Student: The target is RNA 2',3'-cyclic phosphodiesterase from Pigmentiphaga litoralis.

Target sequence: MSDQSLSDQSAHQPSVSHQPEPGQAATPAWHRCFLALAPDLPTRTTLAAYRTPPRAQATLFDDLHLTLAFLGGLTQQQAEHLAGALPGLAAPAIDLAALPFDGLERWPEGDAPRVLVATYRVPPLLAGLVEDVQQLVSSAGLPVDPRPFRAHITLARYRRRATVTIDVAGVPTQVSDPPLGPPPACRLPPARFTHLALYTRSEAPGGPRYRVLAHVPLKAGLA

Starting minibinder: MITPEEFVDQLEATHNMPTARAVFEKNMELARGHPAAQETLRQIYREFMAEEEELERLEEALGV

Computed backbone of the complex, before any changes:
Amino acid sequence: MSDQSLSDQSAHQPSVSHQPEPGQAATPAWHRCFLALAPDLPTRTTLAAYRTPPRAQATLFDDLHLTLAFLGGLTQQQAEHLAGALPGLAAPAIDLAALPFDGLERWPEGDAPRVLVATYRVPPLLAGLVEDVQQLVSSAGLPVDPRPFRAHITLARYRRRATVTIDVAGVPTQVSDPPLGPPPACRLPPARFTHLALYTRSEAPGGPRYRVLAHVPLKAGLA
Amino acid sequence: MITPEEFVDQLEATHNMPTARAVFEKNMELARGHPAAQETLRQIYREFMAEEEELERLEEALGV
């Protein structure tokens, strides 16, 4: 019984000839990881100030991002591999121009959306970056999302229900969210980005939703 | 002592689950000696956690 088998519960390992299957995940070091573009200060300021409907939670200034790929749980080795690849990803995307705003959308479509997003046009340089990200994700042994890329920044999250039974007399039960109206017509400015980053879920009380594990500048201008 | 509505507002202002847990634990301590109030806080917190888990599954499915 070696400690590398970790079968301490039922006592000891039964099957001695089995190897872990390829793709059998080790325990992740990092949860809900993703690769994204980090907006510049003017873009963040504008988007964080966007007034959302009641009962929607606005995305924090520090949490605003344009997701390139959702990665899920990563081992430390996977995270280091992806972080080390960021400079090579960023180099062909240098001088990425501001992305024109397309419109506001609620996702998923229908009568039960959960996020409000700003959507953007995808110029060829960004499309190329997305393809390079997909190749990197595949080379790291991670699944690639087969859906077409949608350039978006999440502005807010909706809460659908909070049903509460109140034990004290006279306090009303919390009710369902009211129906949503159409997204407001608006024009947001083009979005600009300063960094390509690897994010993970924050585990820090008092902090934002995400933590940056690694980032590299997009050498805008004469870098 | 916090009202149920104030507790919902505090939870909904949080941006990650560790923060929400800290808010819950603080309010549970403040409600010590009031078992009915504590049970109301637990019910609210369970519903909040279930909503956050559903949102996380949806965000993963949407790639957001």

Tutor: All structures and binding outcomes here are computed predictions, not laboratory measurements.

Student: The first step is L55->M + L58->P, in binder helix 3. Both leucines touch target R114, with L55 also meeting R157 and L58 meeting P108. Would this raise or lower binding?

Tutor: Lower it sharply, by prediction. The variant cannot be placed reliably on the target. Proline probably disrupts the helix, though methionine's effect is not separated out. The start remains the working design.

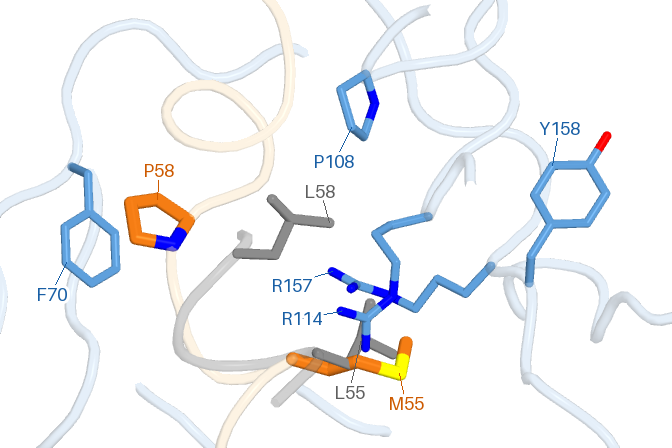
L55->M + L58->P near target P108, R114 and R157, with old side chains gray, new ones orange and target residues blue. Here and below, any dashes link polar atoms that lie close in one sampled model; the text counts only contacts that most of the models share.

Student: Should I expect N16->W + E54->D to change binding? Binder N16 hydrogen-bonds to the backbone of target A204, G207 and P208, while E54 grazes target R114.

Tutor: Expect a large change for the worse. No dependable bound arrangement emerges. Tryptophan probably cannot reproduce asparagine's compact hydrogen bonding, although aspartate may also weaken helix 3.

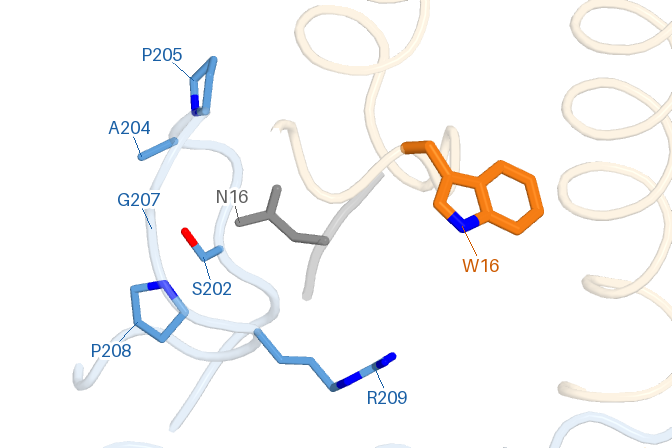
N16->W, laid onto the earlier pose, beside target A204, G207 and P208.

Student: Binder A61 makes a backbone hydrogen bond to target R147. Claim: A61->G binds better. Agree or disagree?

Tutor: Disagree; it is predicted to be about equal, and is not kept. Glycine makes the same bond, which needs no side chain.

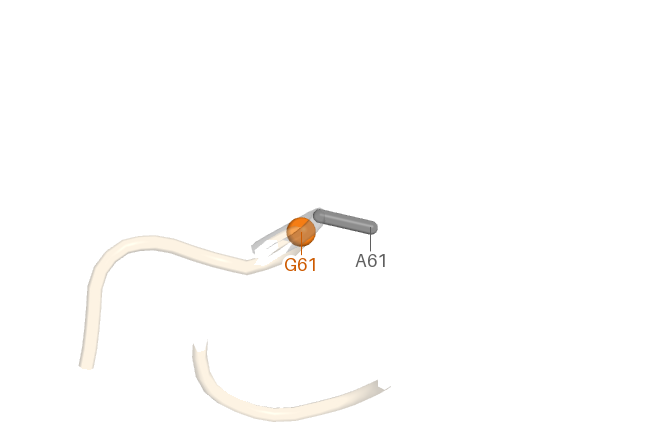
A61->G, with no target residue close enough to draw.

Student: Does E56->A + V64->Q improve or worsen binding? Binder E56 touches target R32 and bonds to it through the backbone; V64 rests against target W107 and H152.

Tutor: Neither; the prediction is neutral, so the working design stays. A56 still touches target R32, while Q64 only skims residues including target F70 and H152. Binder E59 loses its salt bridge to R32, but E52 gains one to target R209, perhaps compensating.

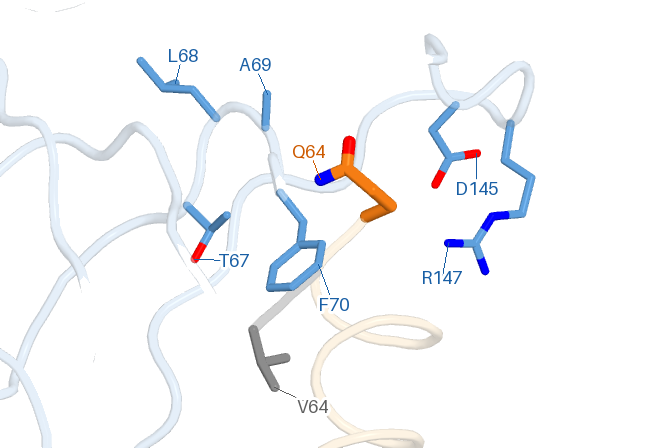
V64->Q near target T67, F70 and R147, with the old binder laid onto the new pose.

Student: Would A61->R + V64->I raise or lower binding? Again, A61 bonds to target R147, and V64 meets target W107 and H152.

Tutor: Raise it, the prediction says, and this becomes the working design. R61 keeps the backbone bond. I64 keeps both neighbors and adds target V115, while binder E56 and E59 gain salt bridges to target R201 and R209, respectively. Isoleucine's extra carbon may fill the hydrophobic patch better, but neither substitution is tested alone.

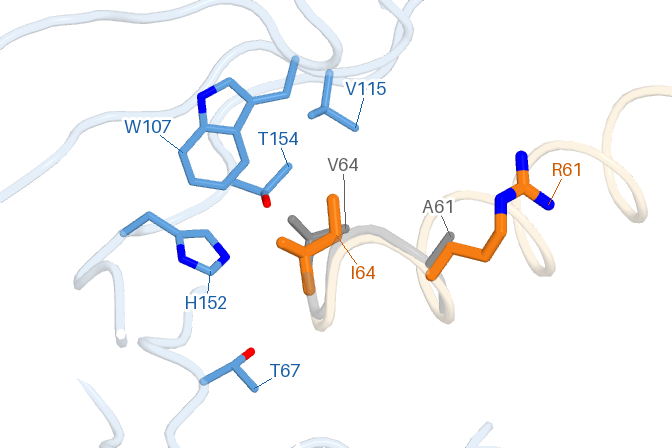
A61->R + V64->I, with target W107, V115 and H152.

Student: Binder H15, in a loop, lies against target Q57 and L60. Should H15->D leave binding intact or change it?

Tutor: Change it, for the worse, as modelled. D15 hydrogen-bonds to Q57 and still touches L60. The new bond may not repay losing the ring's broad surface and partly burying a charge.

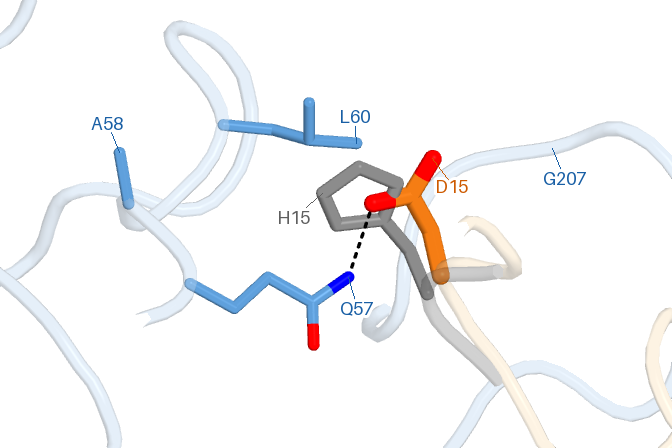
H15->D beside target Q57 and L60.

Student: Binder E5, in helix 1, has no consistent target partner. Suppose I claim E5->A binds better?

Tutor: I disagree; computed binding is about equal, and it is not adopted. Alanine finds no partner either, suggesting this position contributes little.

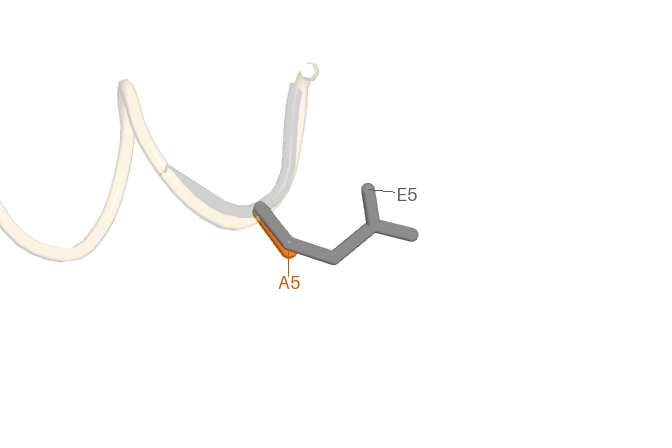
E5->A, with no target residue near enough to show.

Student: Binder E51, in helix 3, forms salt bridges with target R114 and R161. Does E51->Q help or hurt?

Tutor: Neither, by prediction, so E51 stays. Glutamine makes backbone-mediated hydrogen bonds with target R114 and R160, and binder E5 picks up R161. These may offset the lost charge pairs.

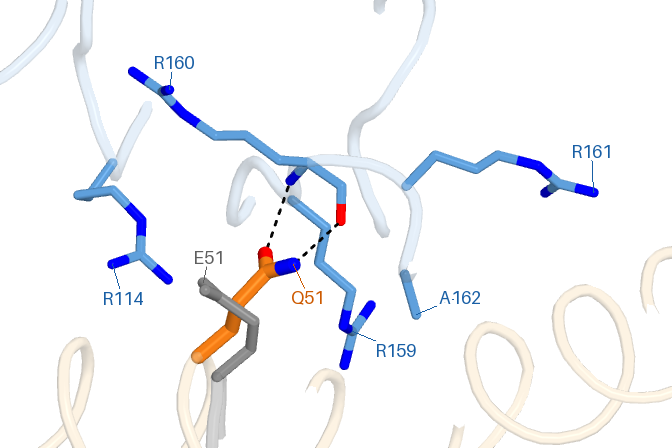
E51->Q among target R114, R160 and R161.

Student: Which way would E52->L + E60->Q move binding? Binder E52 pairs with target R159; E60 pairs with target R32 and touches F70.

Tutor: Predicted binding falls. L52 has no lasting contact, and Q60 keeps only F70. Removing two acids probably weakens attraction to this arginine-rich surface, though their shares are unclear.

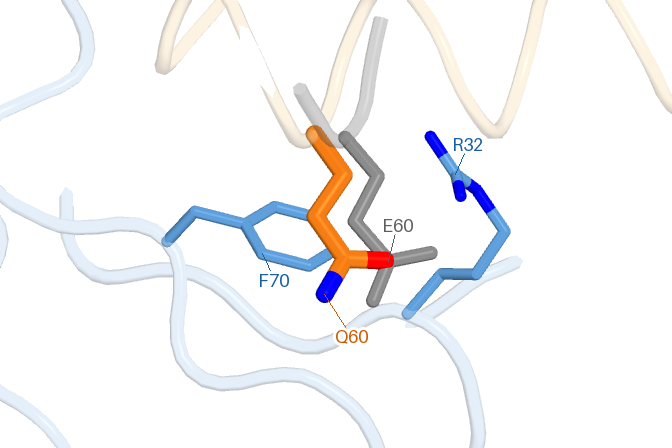
E60->Q beside target R32 and F70.

Student: Would E60->R + I64->R leave binding intact? Binder E60 has those same partners, and I64 nestles against target W107, V115 and H152.

Tutor: No, it is expected to worsen. R60 keeps target F70 and gains a backbone bond to R147, but loses the R32 salt bridge. R64 leaves its hydrophobic patch for target D145, R147 and F149. Added positive charge near the target's arginines and lost packing could both contribute.

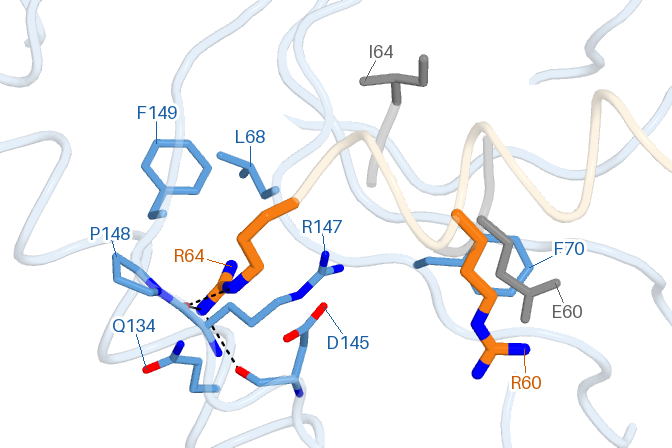
E60->R + I64->R near target F70, D145, R147 and F149, with the old binder laid onto the new pose.

Student: Claim: E52->F, replacing the acid paired with target R159, makes a better binder. Agree?

Tutor: Disagree; it is modelled as about equal and is not kept. F52 merely brushes target R209, so the salt bridge seems dispensable. That casts suspicion on E60->Q in the earlier pair, although leucine and phenylalanine need not behave alike.

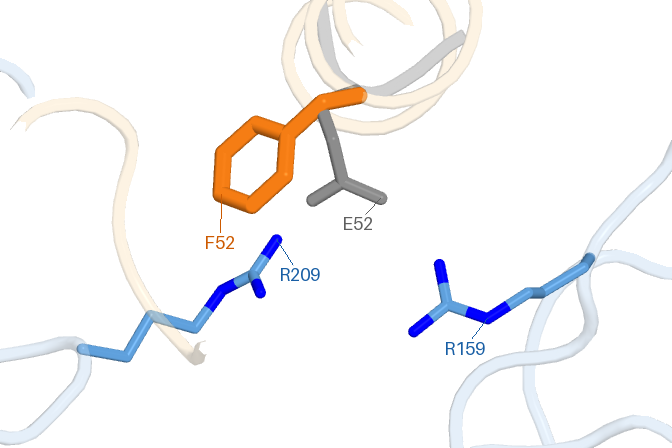
E52->F near target R159 and R209.

Student: Does P18->E + T19->E, in helix 2, improve or worsen binding? Binder P18 sits against target E203 and P205, and T19 hydrogen-bonds to the backbone of target G206.

Tutor: It greatly worsens predicted binding. E18 keeps proline's neighbors, while E19 touches target P205 and G206 without the hydrogen bond. That loss, repulsion from target E203 or the removal of proline's rigidity could be responsible.

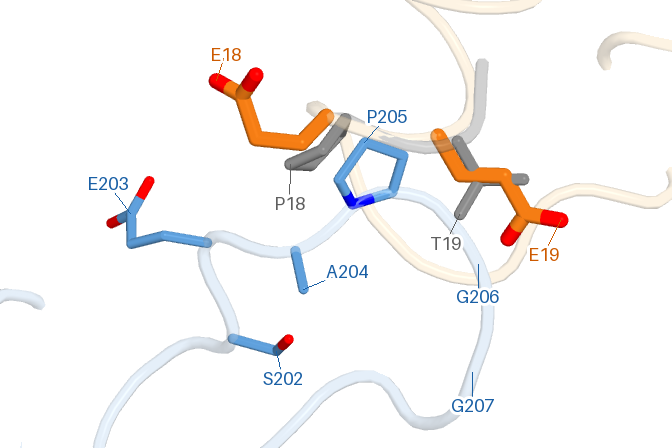
P18->E + T19->E against target E203, P205 and G206.

Student: Would A13->Y + L55->W raise or lower binding? Binder A13, in helix 1, just reaches target Q57, and L55 lies against target R114 and R157.

Tutor: Lower it, according to the prediction. Y13 still hardly meets Q57. W55 keeps both arginines and adds target V115, but binder L58 loses target P108. Tryptophan may crowd its neighbors, though tyrosine cannot be cleared.

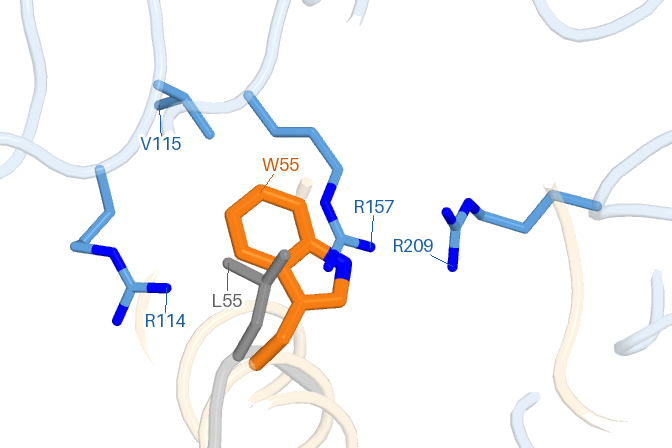
L55->W among target R114, V115, R157 and R209.

Student: Should I expect L55->F, at that same site by target R114 and R157, to change binding?

Tutor: Yes, for the better in the prediction, and it joins the working design. F55 keeps both contacts and adds target V115 and R209. Binder E52 gains salt bridges to target R157 and R209, and E54 to target R114, while binder E59 loses R157. Flat aromatic rings suit arginine's planar charged group, and phenylalanine may supply one without tryptophan's bulk.

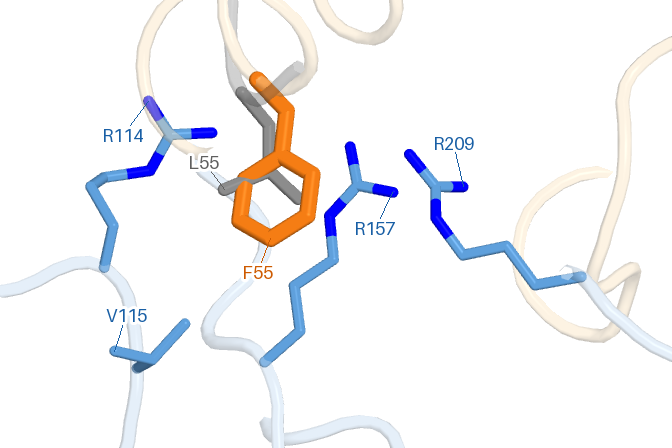
L55->F among target R114, V115, R157 and R209.

Student: Binder E59 forms salt bridges with target R32 and R209 and a hydrogen bond with Y210. Claim: E59->K binds better. Agree or disagree?

Tutor: Disagree; it is predicted to bind far worse. Lysine keeps the Y210 bond but loses both bridges and puts positive charge beside target R209, probably turning attraction into repulsion.

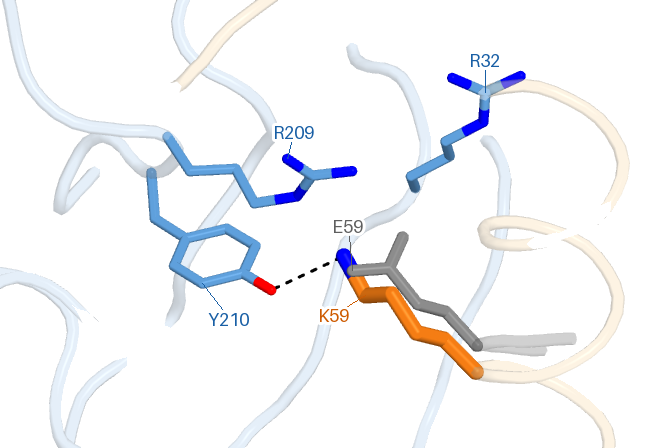
E59->K beside target R32, R209 and Y210.

Student: Which design is best overall?

Tutor: The one carrying L55->F + A61->R + V64->I, predicted to bind far better than the start.

Its sequence: MITPEEFVDQLEATHNMPTARAVFEKNMELARGHPAAQETLRQIYREFMAEEEEFERLEERLGI

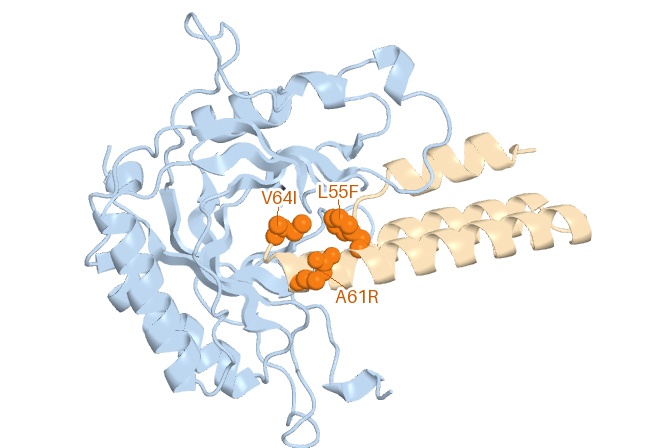
The final complex, with the target pale blue, the binder pale orange and side chains that differ from the start as orange spheres.

Student: What does this target want from a binder?

Tutor: The predictions favor an acidic helix 3 facing the target's arginines. The clearest case is binder E59, beside target R32 and R209; E60 may help, while E51 and E52 can each lose their charge. They also favor phenylalanine at 55, against target R114, V115, R157 and R209. Isoleucine at 64, by target W107, V115 and H152, is favored together with R61.

Elsewhere they favor keeping binder H15 against target Q57 and L60, and compact N16, P18 and T19 along the target loop from E203 to P208, though the evidence for those three comes from paired substitutions. They argue against lysine at 59 and aspartate at 15 and, less certainly, against proline within helix 3, arginines at 60 and 64, acids at 18 and 19, and tryptophan at 16 or 55.